Target, tRNA-intron lyase from Ancylostomatidae: MPCTRDHRARNIVFHDLWRKGYYLTSGEQYGCAYLVYEGIPGEVHAKYLLDFVMDDEEASMINIISLVRVATQVKKELLLAVVASDSSHPHYISFNRFRPYSKEYE

Starting antibody Fv: VH: QVQLVQSGAEVKKPGASVKLSCKASGFNILFSTLSWVRQAPGQGLEWMGEIISILGKLNYAQKFQGRVTITADTSTSTAYMELSSLRSEDTAVYYCARGLPAVDLDSPDHIGAYFLSWGQGTLVTVSS VL: DIQMTQSPSSLSASVGDKVTITCHASQGISNRLAWYQQKPGKAPKPLIYAADTLQSGVPSRFSGGGSGADYTLTISSLQPEDFATYYCQQYRSYPLTFGQGTKVEIK

Co-folded model of the target and the binder:
């Protein structure tokens, strides 16, 4: 079932980042799953916008590009967590190639 | 069920080229790293290169730079590897292998992959 | 390039034995290490990633350890199906490199 698979992926990603010492809050207002912090929310700014996909999911590059643009606008990096159906280890793809309104985007 | 099915065995003369295919099912290759790894008879494993489709990124081992071309067609879920200017020492079993990029979050540059799934292998024999 | 050196190159063991294979990297690889099992005529099968994490479906008699540049694969009680060649692979930096292999044979 789609909800069960999303729940599994979400739990795997949450647990992995929690174990690594990150703090997570809802990313709903940015259209992503989580905001990721290197310290206590409210004491530091979030470093990443995070969303996730299952590796067998049919996904559009348009959606991913839209999230990259949102992350650029708020001066954060986008992480895409990929969860394989045959692994409990999430893999992260960083879209840190963006430049926040630098000479390349003018 | 994840599967990688490779094209059949090839016999080539020195100087020729070979193009191998690897059909993926059970996953979306857009989110994968697809690598080619070869094994000469009685020898170990040798990584040749990879394609990371979502990033449009290619990485080749220096040894094969200029002779190897790796491509992927996400619409047909098929990866390809072409090796040119074949020599007898290119006689080997060629595997395609599925991985996911392993990224260090403290340094989010892409780091290579380990392999969750392997194709059955394709024997390429180069003889005069 | 990071060179991977396995030790021993081969070993003979009996069913029930504890087997340890070592893998030395020419520089630290930050636990970016995988282990594979390969039987003759077959593709490699993944066993371990991240130095110590078992792949799904791998028997618990397999374990991985180590850190920095030195890693181990241990089979706690060797079974008949474990006679194979074992490879380590680093994925810390390009090019991705494998150890030369360790052949485990029945005594």

The site spans target strands carrying Val82 and His91 to Ile93, a helix bearing Met61 and Ile64, and loops that include Asp55, Asp86 and Phe95. Antibody residues are marked heavy or light and numbered sequentially along each chain; unmarked residues are the target's. Every structure and binding effect here is computed, not measured. Each variant is compared with the reference, the best design so far.

Problem: Heavy Asn28 in CDR-H1 hydrogen-bonds to the Asp55 and Glu57 backbones, and heavy Tyr114 in CDR-H3 rests against and hydrogen-bonds to His91. Would glutamine in place of heavy Asn28, with arginine in place of heavy Tyr114, disrupt binding?

Solution: Yes, predicted binding suffers, and the reference stays. The complex cannot be modelled reliably, so the new contacts are unknown and neither substitution can be singled out.

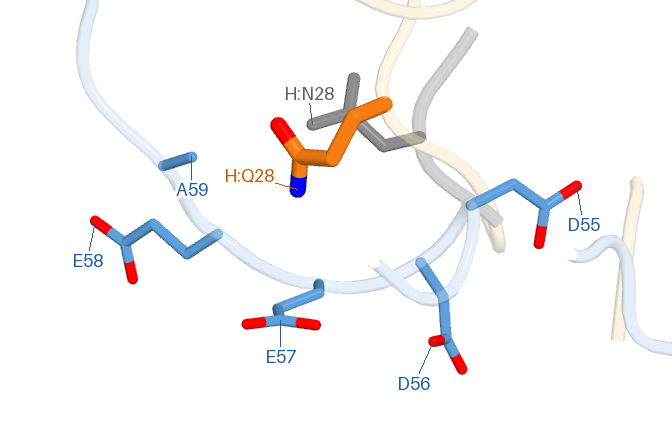
Glutamine in place of heavy Asn28 near Asp55 and Glu57, with the old side chain gray, the new one orange and target residues blue. The close-ups each come from a single predicted structure, whose polar contacts are dashed; the text goes by what most predictions agree on, which may be fewer bonds.

Problem: Heavy Ala102 in CDR-H3 only grazes His91. Is the antibody a worse binder with glutamine in its place?

Solution: No, it is predicted to bind better and becomes the reference. Glutamine lies against His91, probably covering surface that alanine is too short to reach.

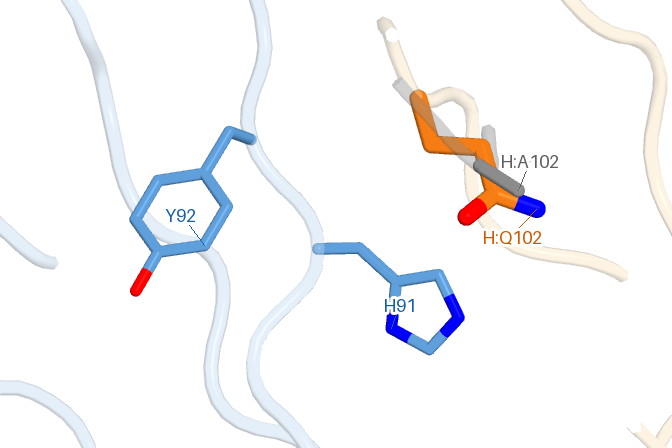
Glutamine in place of heavy Ala102, with His91 and Tyr92.

Problem: Heavy Leu105 in CDR-H3 nestles against Tyr22, Leu79 and Tyr92. Does a variant with proline in its place bind less well?

Solution: Yes, less well in the prediction, so it is dropped. Proline makes no lasting contact, suggesting that this hydrophobic patch needs leucine's reach.

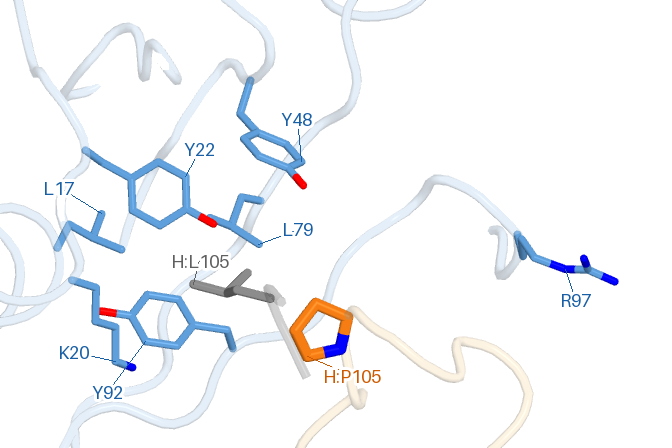
Proline in place of heavy Leu105, with Tyr22, Leu79 and Tyr92.

Problem: Heavy Asp106 in CDR-H3 just brushes Tyr22. Would proline in its place disrupt binding?

Solution: No, it enhances predicted binding and joins the reference. The proline backbone hydrogen-bonds to Tyr48, while heavy Pro108 gains contact with Asn96 and heavy Tyr114 a hydrogen bond to Ser87. Proline may steady the loop, or shedding a little-used charge may help.

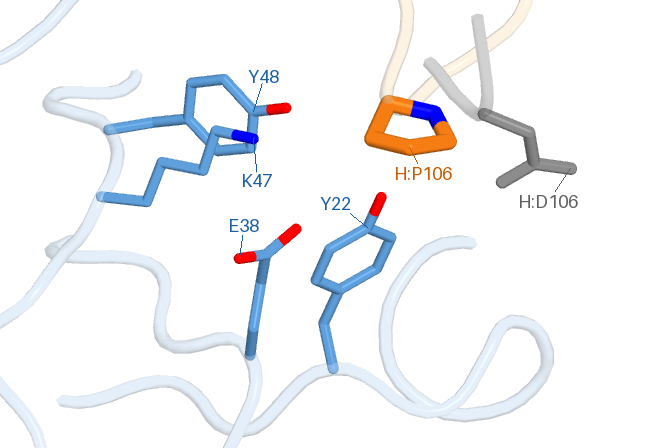
Proline in place of heavy Asp106, with Tyr22 and Tyr48.

Problem: Heavy His110 in CDR-H3 touches Ile93 and Ser94 and hydrogen-bonds to the Ser94 backbone. Is the antibody a worse binder with valine in its place?

Solution: Yes, it is predicted to bind far worse, and histidine stays. Valine meets Phe98 instead, and heavy Pro108 leaves Asn96. Valine's side chain cannot hydrogen-bond, which likely costs the loop an anchor.

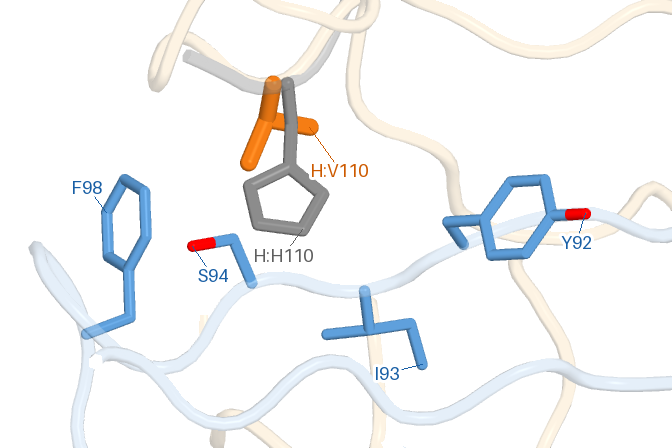
Valine in place of heavy His110, with Ile93, Ser94 and Phe98.

Problem: Heavy Asp109 in CDR-H3 forms a salt bridge with Arg97. Does a variant with leucine in its place bind less well?

Solution: No, about as well by computation, and the reference stands. Leucine finds no stable partner, heavy His110 loses Ile93, and light Gln55 loses its hydrogen bond to the Asp86 backbone. The salt bridge appears to add little.

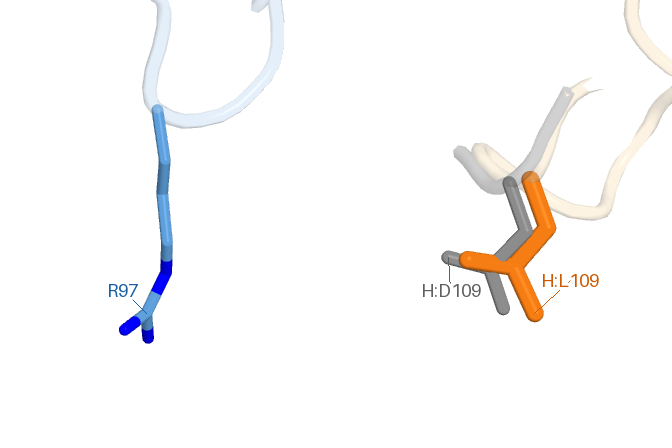
Leucine in place of heavy Asp109, with Arg97.

Problem: Heavy Val103 in CDR-H3 pairs backbone to backbone with Tyr92 and touches Tyr92 and Ser94. Would lysine in its place disrupt binding?

Solution: Yes, modelled binding weakens, so lysine is not kept. It retains those contacts, reaches Tyr48 and Leu79, and forms a salt bridge with Glu77. However, heavy Ile54 loses Met61, heavy Pro108 loses Asn96, and heavy His110 loses Ile93. Accommodating the long side chain may displace other parts of the interface.

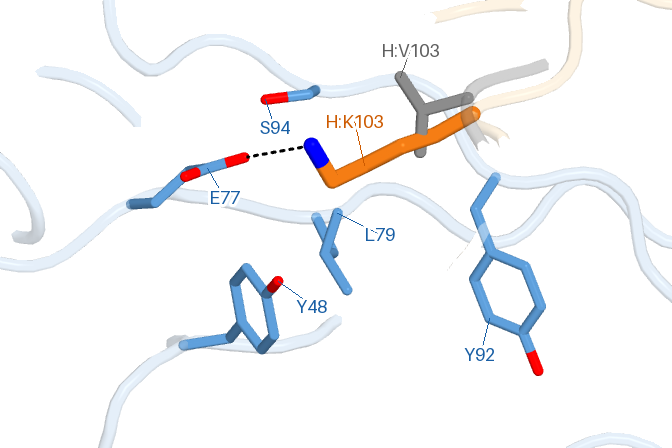
Lysine in place of heavy Val103, with Tyr48, Glu77 and Tyr92.

Problem: Heavy Leu55 in CDR-H2 sits against Ile93, Phe95 and Phe98. Is the antibody a worse binder with glutamate in its place?

Solution: Yes, far worse in the prediction, and leucine stays. Glutamate keeps only Ile93, and heavy His110 loses its hold on Ile93 and Ser94. This greasy surface probably suits a polar side chain poorly.

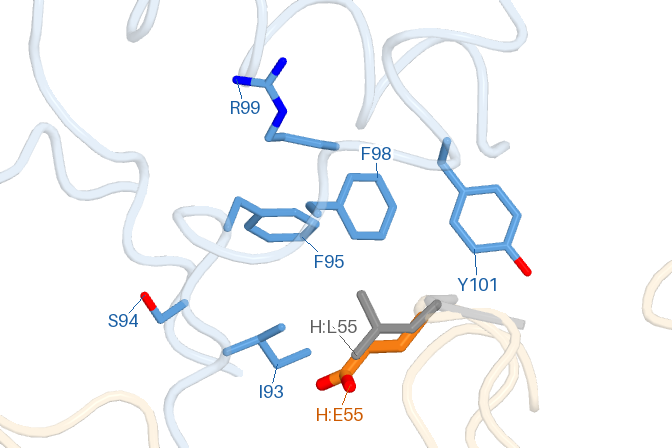
Glutamate in place of heavy Leu55, with Ile93, Phe95 and Phe98.

Problem: In CDR-H3, heavy Leu100 touches His91, while heavy Val103 lies against Tyr92 and Ser94. Does a variant with phenylalanine in place of heavy Leu100 and alanine in place of heavy Val103 bind less well?

Solution: No, it is predicted to bind better and becomes the reference. Phenylalanine spans Asp55, Val82, Ala84 and His91, while alanine keeps just the backbone pairing with Tyr92. Light Tyr49 gains a hydrogen bond to His89, though the heavy chain gives up contacts with Met61, Ile93 and Ser87. The ring may fill its space better, but neither substitution is tested alone.

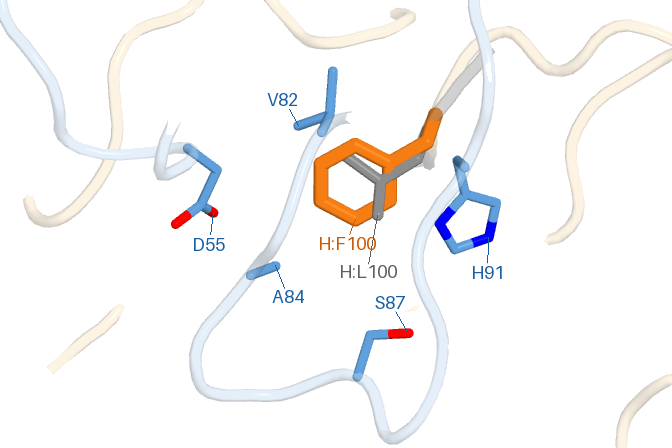
Phenylalanine in place of heavy Leu100, with Asp55, Val82, Ala84 and His91.

Problem: Heavy Leu55 now contacts Ile93 and Phe95. Would glutamine in its place disrupt binding?

Solution: Yes, predicted binding falls sharply, and the reference holds. Glutamine keeps only Ile93, while heavy Pro106 and heavy Pro108 lose Tyr48 and Asn96 respectively. Since a neutral amide fares like glutamate, lost hydrophobic contact is a likelier cause than charge alone.

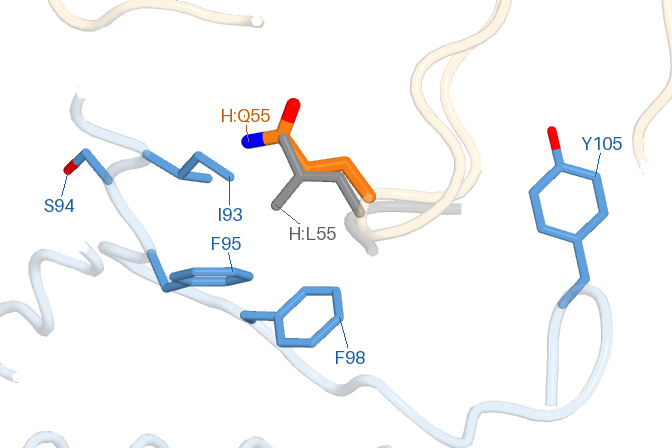
Glutamine in place of heavy Leu55, with Ile93 and Phe95.

Problem: Heavy Asp109 still pairs with Arg97. Is the antibody a worse binder with tyrosine in its place?

Solution: No, predicted binding is about the same, and aspartate remains. Like leucine, tyrosine makes no persistent contact, again suggesting that the salt bridge is dispensable.

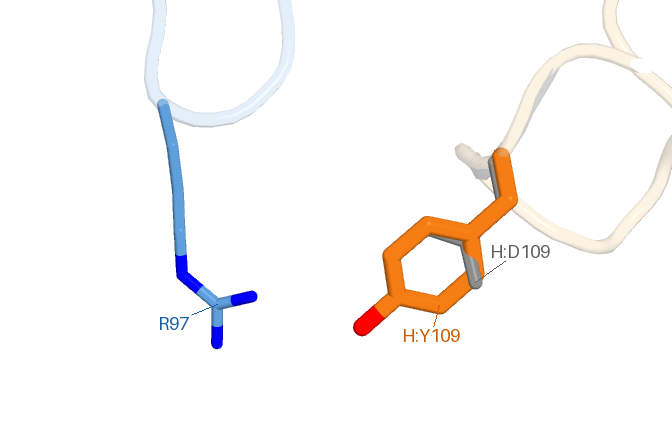
Tyrosine in place of heavy Asp109, with Arg97.

Problem: In CDR-H3, the backbones of heavy Pro106 and heavy Pro108 hydrogen-bond to Tyr48 and Ser94 respectively, and the latter proline touches Asn96. Does a variant with glycine in place of heavy Pro106 and leucine in place of heavy Pro108 bind less well?

Solution: No, it is expected to bind about as well, and the reference is unchanged. Glycine only skims the target, but leucine contacts Tyr48, Glu77, Ser94 and Asn96. Heavy Leu105 takes over the Tyr48 hydrogen bond and reaches Tyr22, heavy Ala103 meets Ser94, and the Arg97 salt bridge goes. Gains and losses plausibly cancel.

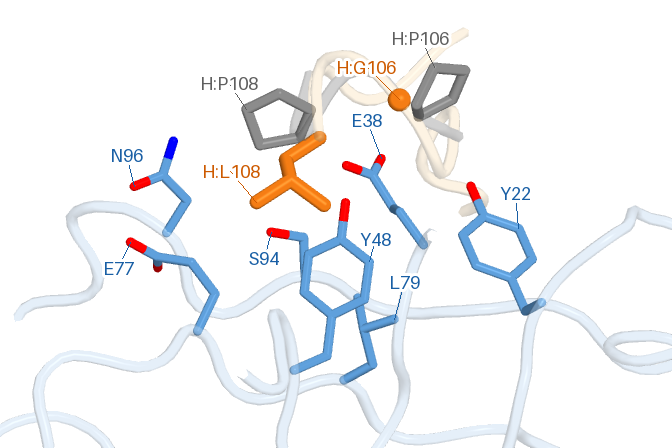
Glycine in place of heavy Pro106 and leucine in place of heavy Pro108, with Tyr48, Ser94 and Asn96.

Problem: Heavy Asn28 touches Asp56 and hydrogen-bonds to the Asp55 and Glu57 backbones. Would lysine in its place disrupt binding?

Solution: No, modelled binding looks undisturbed, and asparagine is retained. Lysine keeps the Asp55 backbone pairing, runs along Asp56 to Glu58, and forms a salt bridge with Glu58, while heavy Leu55 regains Phe98. These gains may merely offset the lost Glu57 hydrogen bond.

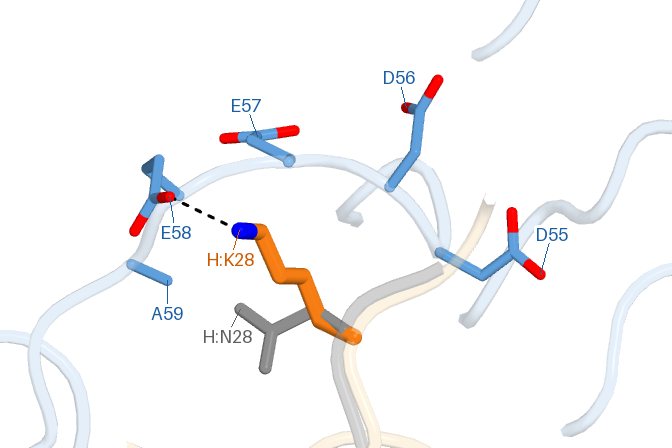
Lysine in place of heavy Asn28, with Asp55 to Glu58.

Problem: Heavy Phe100 contacts Asp55, Val82, Ala84 and His91, while heavy Pro108 engages Ser94 and Asn96. Is the antibody a worse binder with proline in place of heavy Phe100 and alanine in place of heavy Pro108?

Solution: Yes, it is predicted to bind far worse and is discarded. Proline reaches only His91, and alanine holds no steady contact. Heavy Tyr114 settles against His91, but heavy Gln102 leaves it, and the Tyr92 backbone pairing and Arg97 salt bridge vanish. CDR-H3 seems to lose its seating, though either substitution could be responsible.

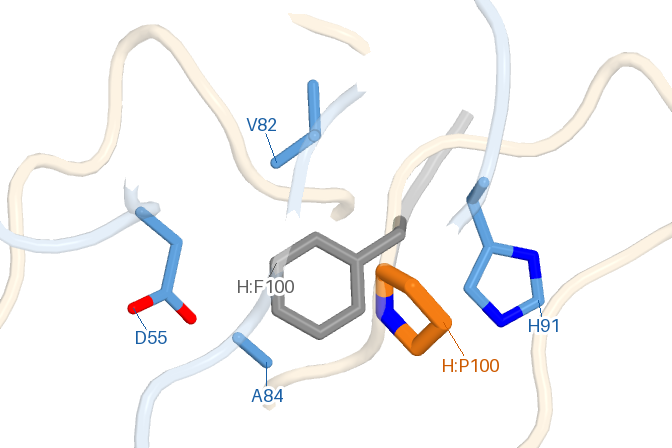
Proline in place of heavy Phe100, with Asp55, Val82, Ala84 and His91.

The best design overall carries heavy Phe100, Gln102, Ala103 and Pro106. It is predicted to bind far better than the start, with a confidently modelled interface.

Final sequence: VH: QVQLVQSGAEVKKPGASVKLSCKASGFNILFSTLSWVRQAPGQGLEWMGEIISILGKLNYAQKFQGRVTITADTSTSTAYMELSSLRSEDTAVYYCARGFPQADLPSPDHIGAYFLSWGQGTLVTVSS VL: DIQMTQSPSSLSASVGDKVTITCHASQGISNRLAWYQQKPGKAPKPLIYAADTLQSGVPSRFSGGGSGADYTLTISSLQPEDFATYYCQQYRSYPLTFGQGTKVEIK

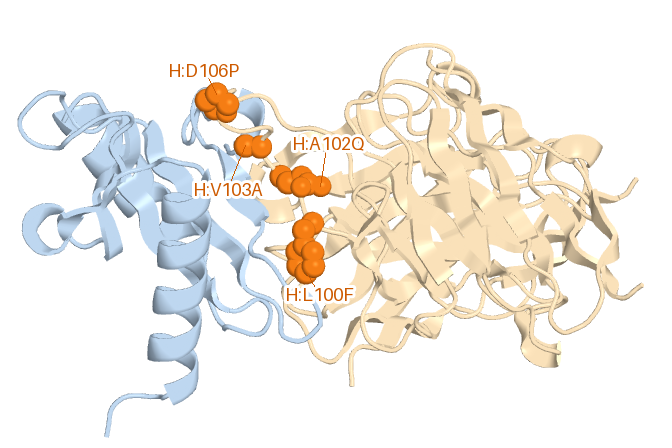
The final complex, with the target pale blue, the antibody pale orange and side chains that differ from the start as orange spheres.

The predictions favor hydrophobic cover from leucine at heavy 55, against Ile93 and Phe95, and at heavy 105, against Leu79 and Tyr92. They also favor histidine at heavy 110 bonding to Ser94, glutamine at heavy 102 beside His91, proline over aspartate at heavy 106, and phenylalanine at heavy 100 combined with alanine at heavy 103. Heavy Phe31 against Val53, Leu80 and Val82, and the salt bridges from heavy Arg98 to Asp55 and Asp86, persist but go untested.

Heavy 109 tolerates leucine or tyrosine and heavy 28 tolerates lysine, so making or breaking a salt bridge need not shift predicted binding. The predictions argue against polar residues at heavy 55, lysine at heavy 103, proline at heavy 105 and valine at heavy 110. They also disfavor pairing heavy Pro100 with heavy Ala108, or heavy Gln28 with heavy Arg114.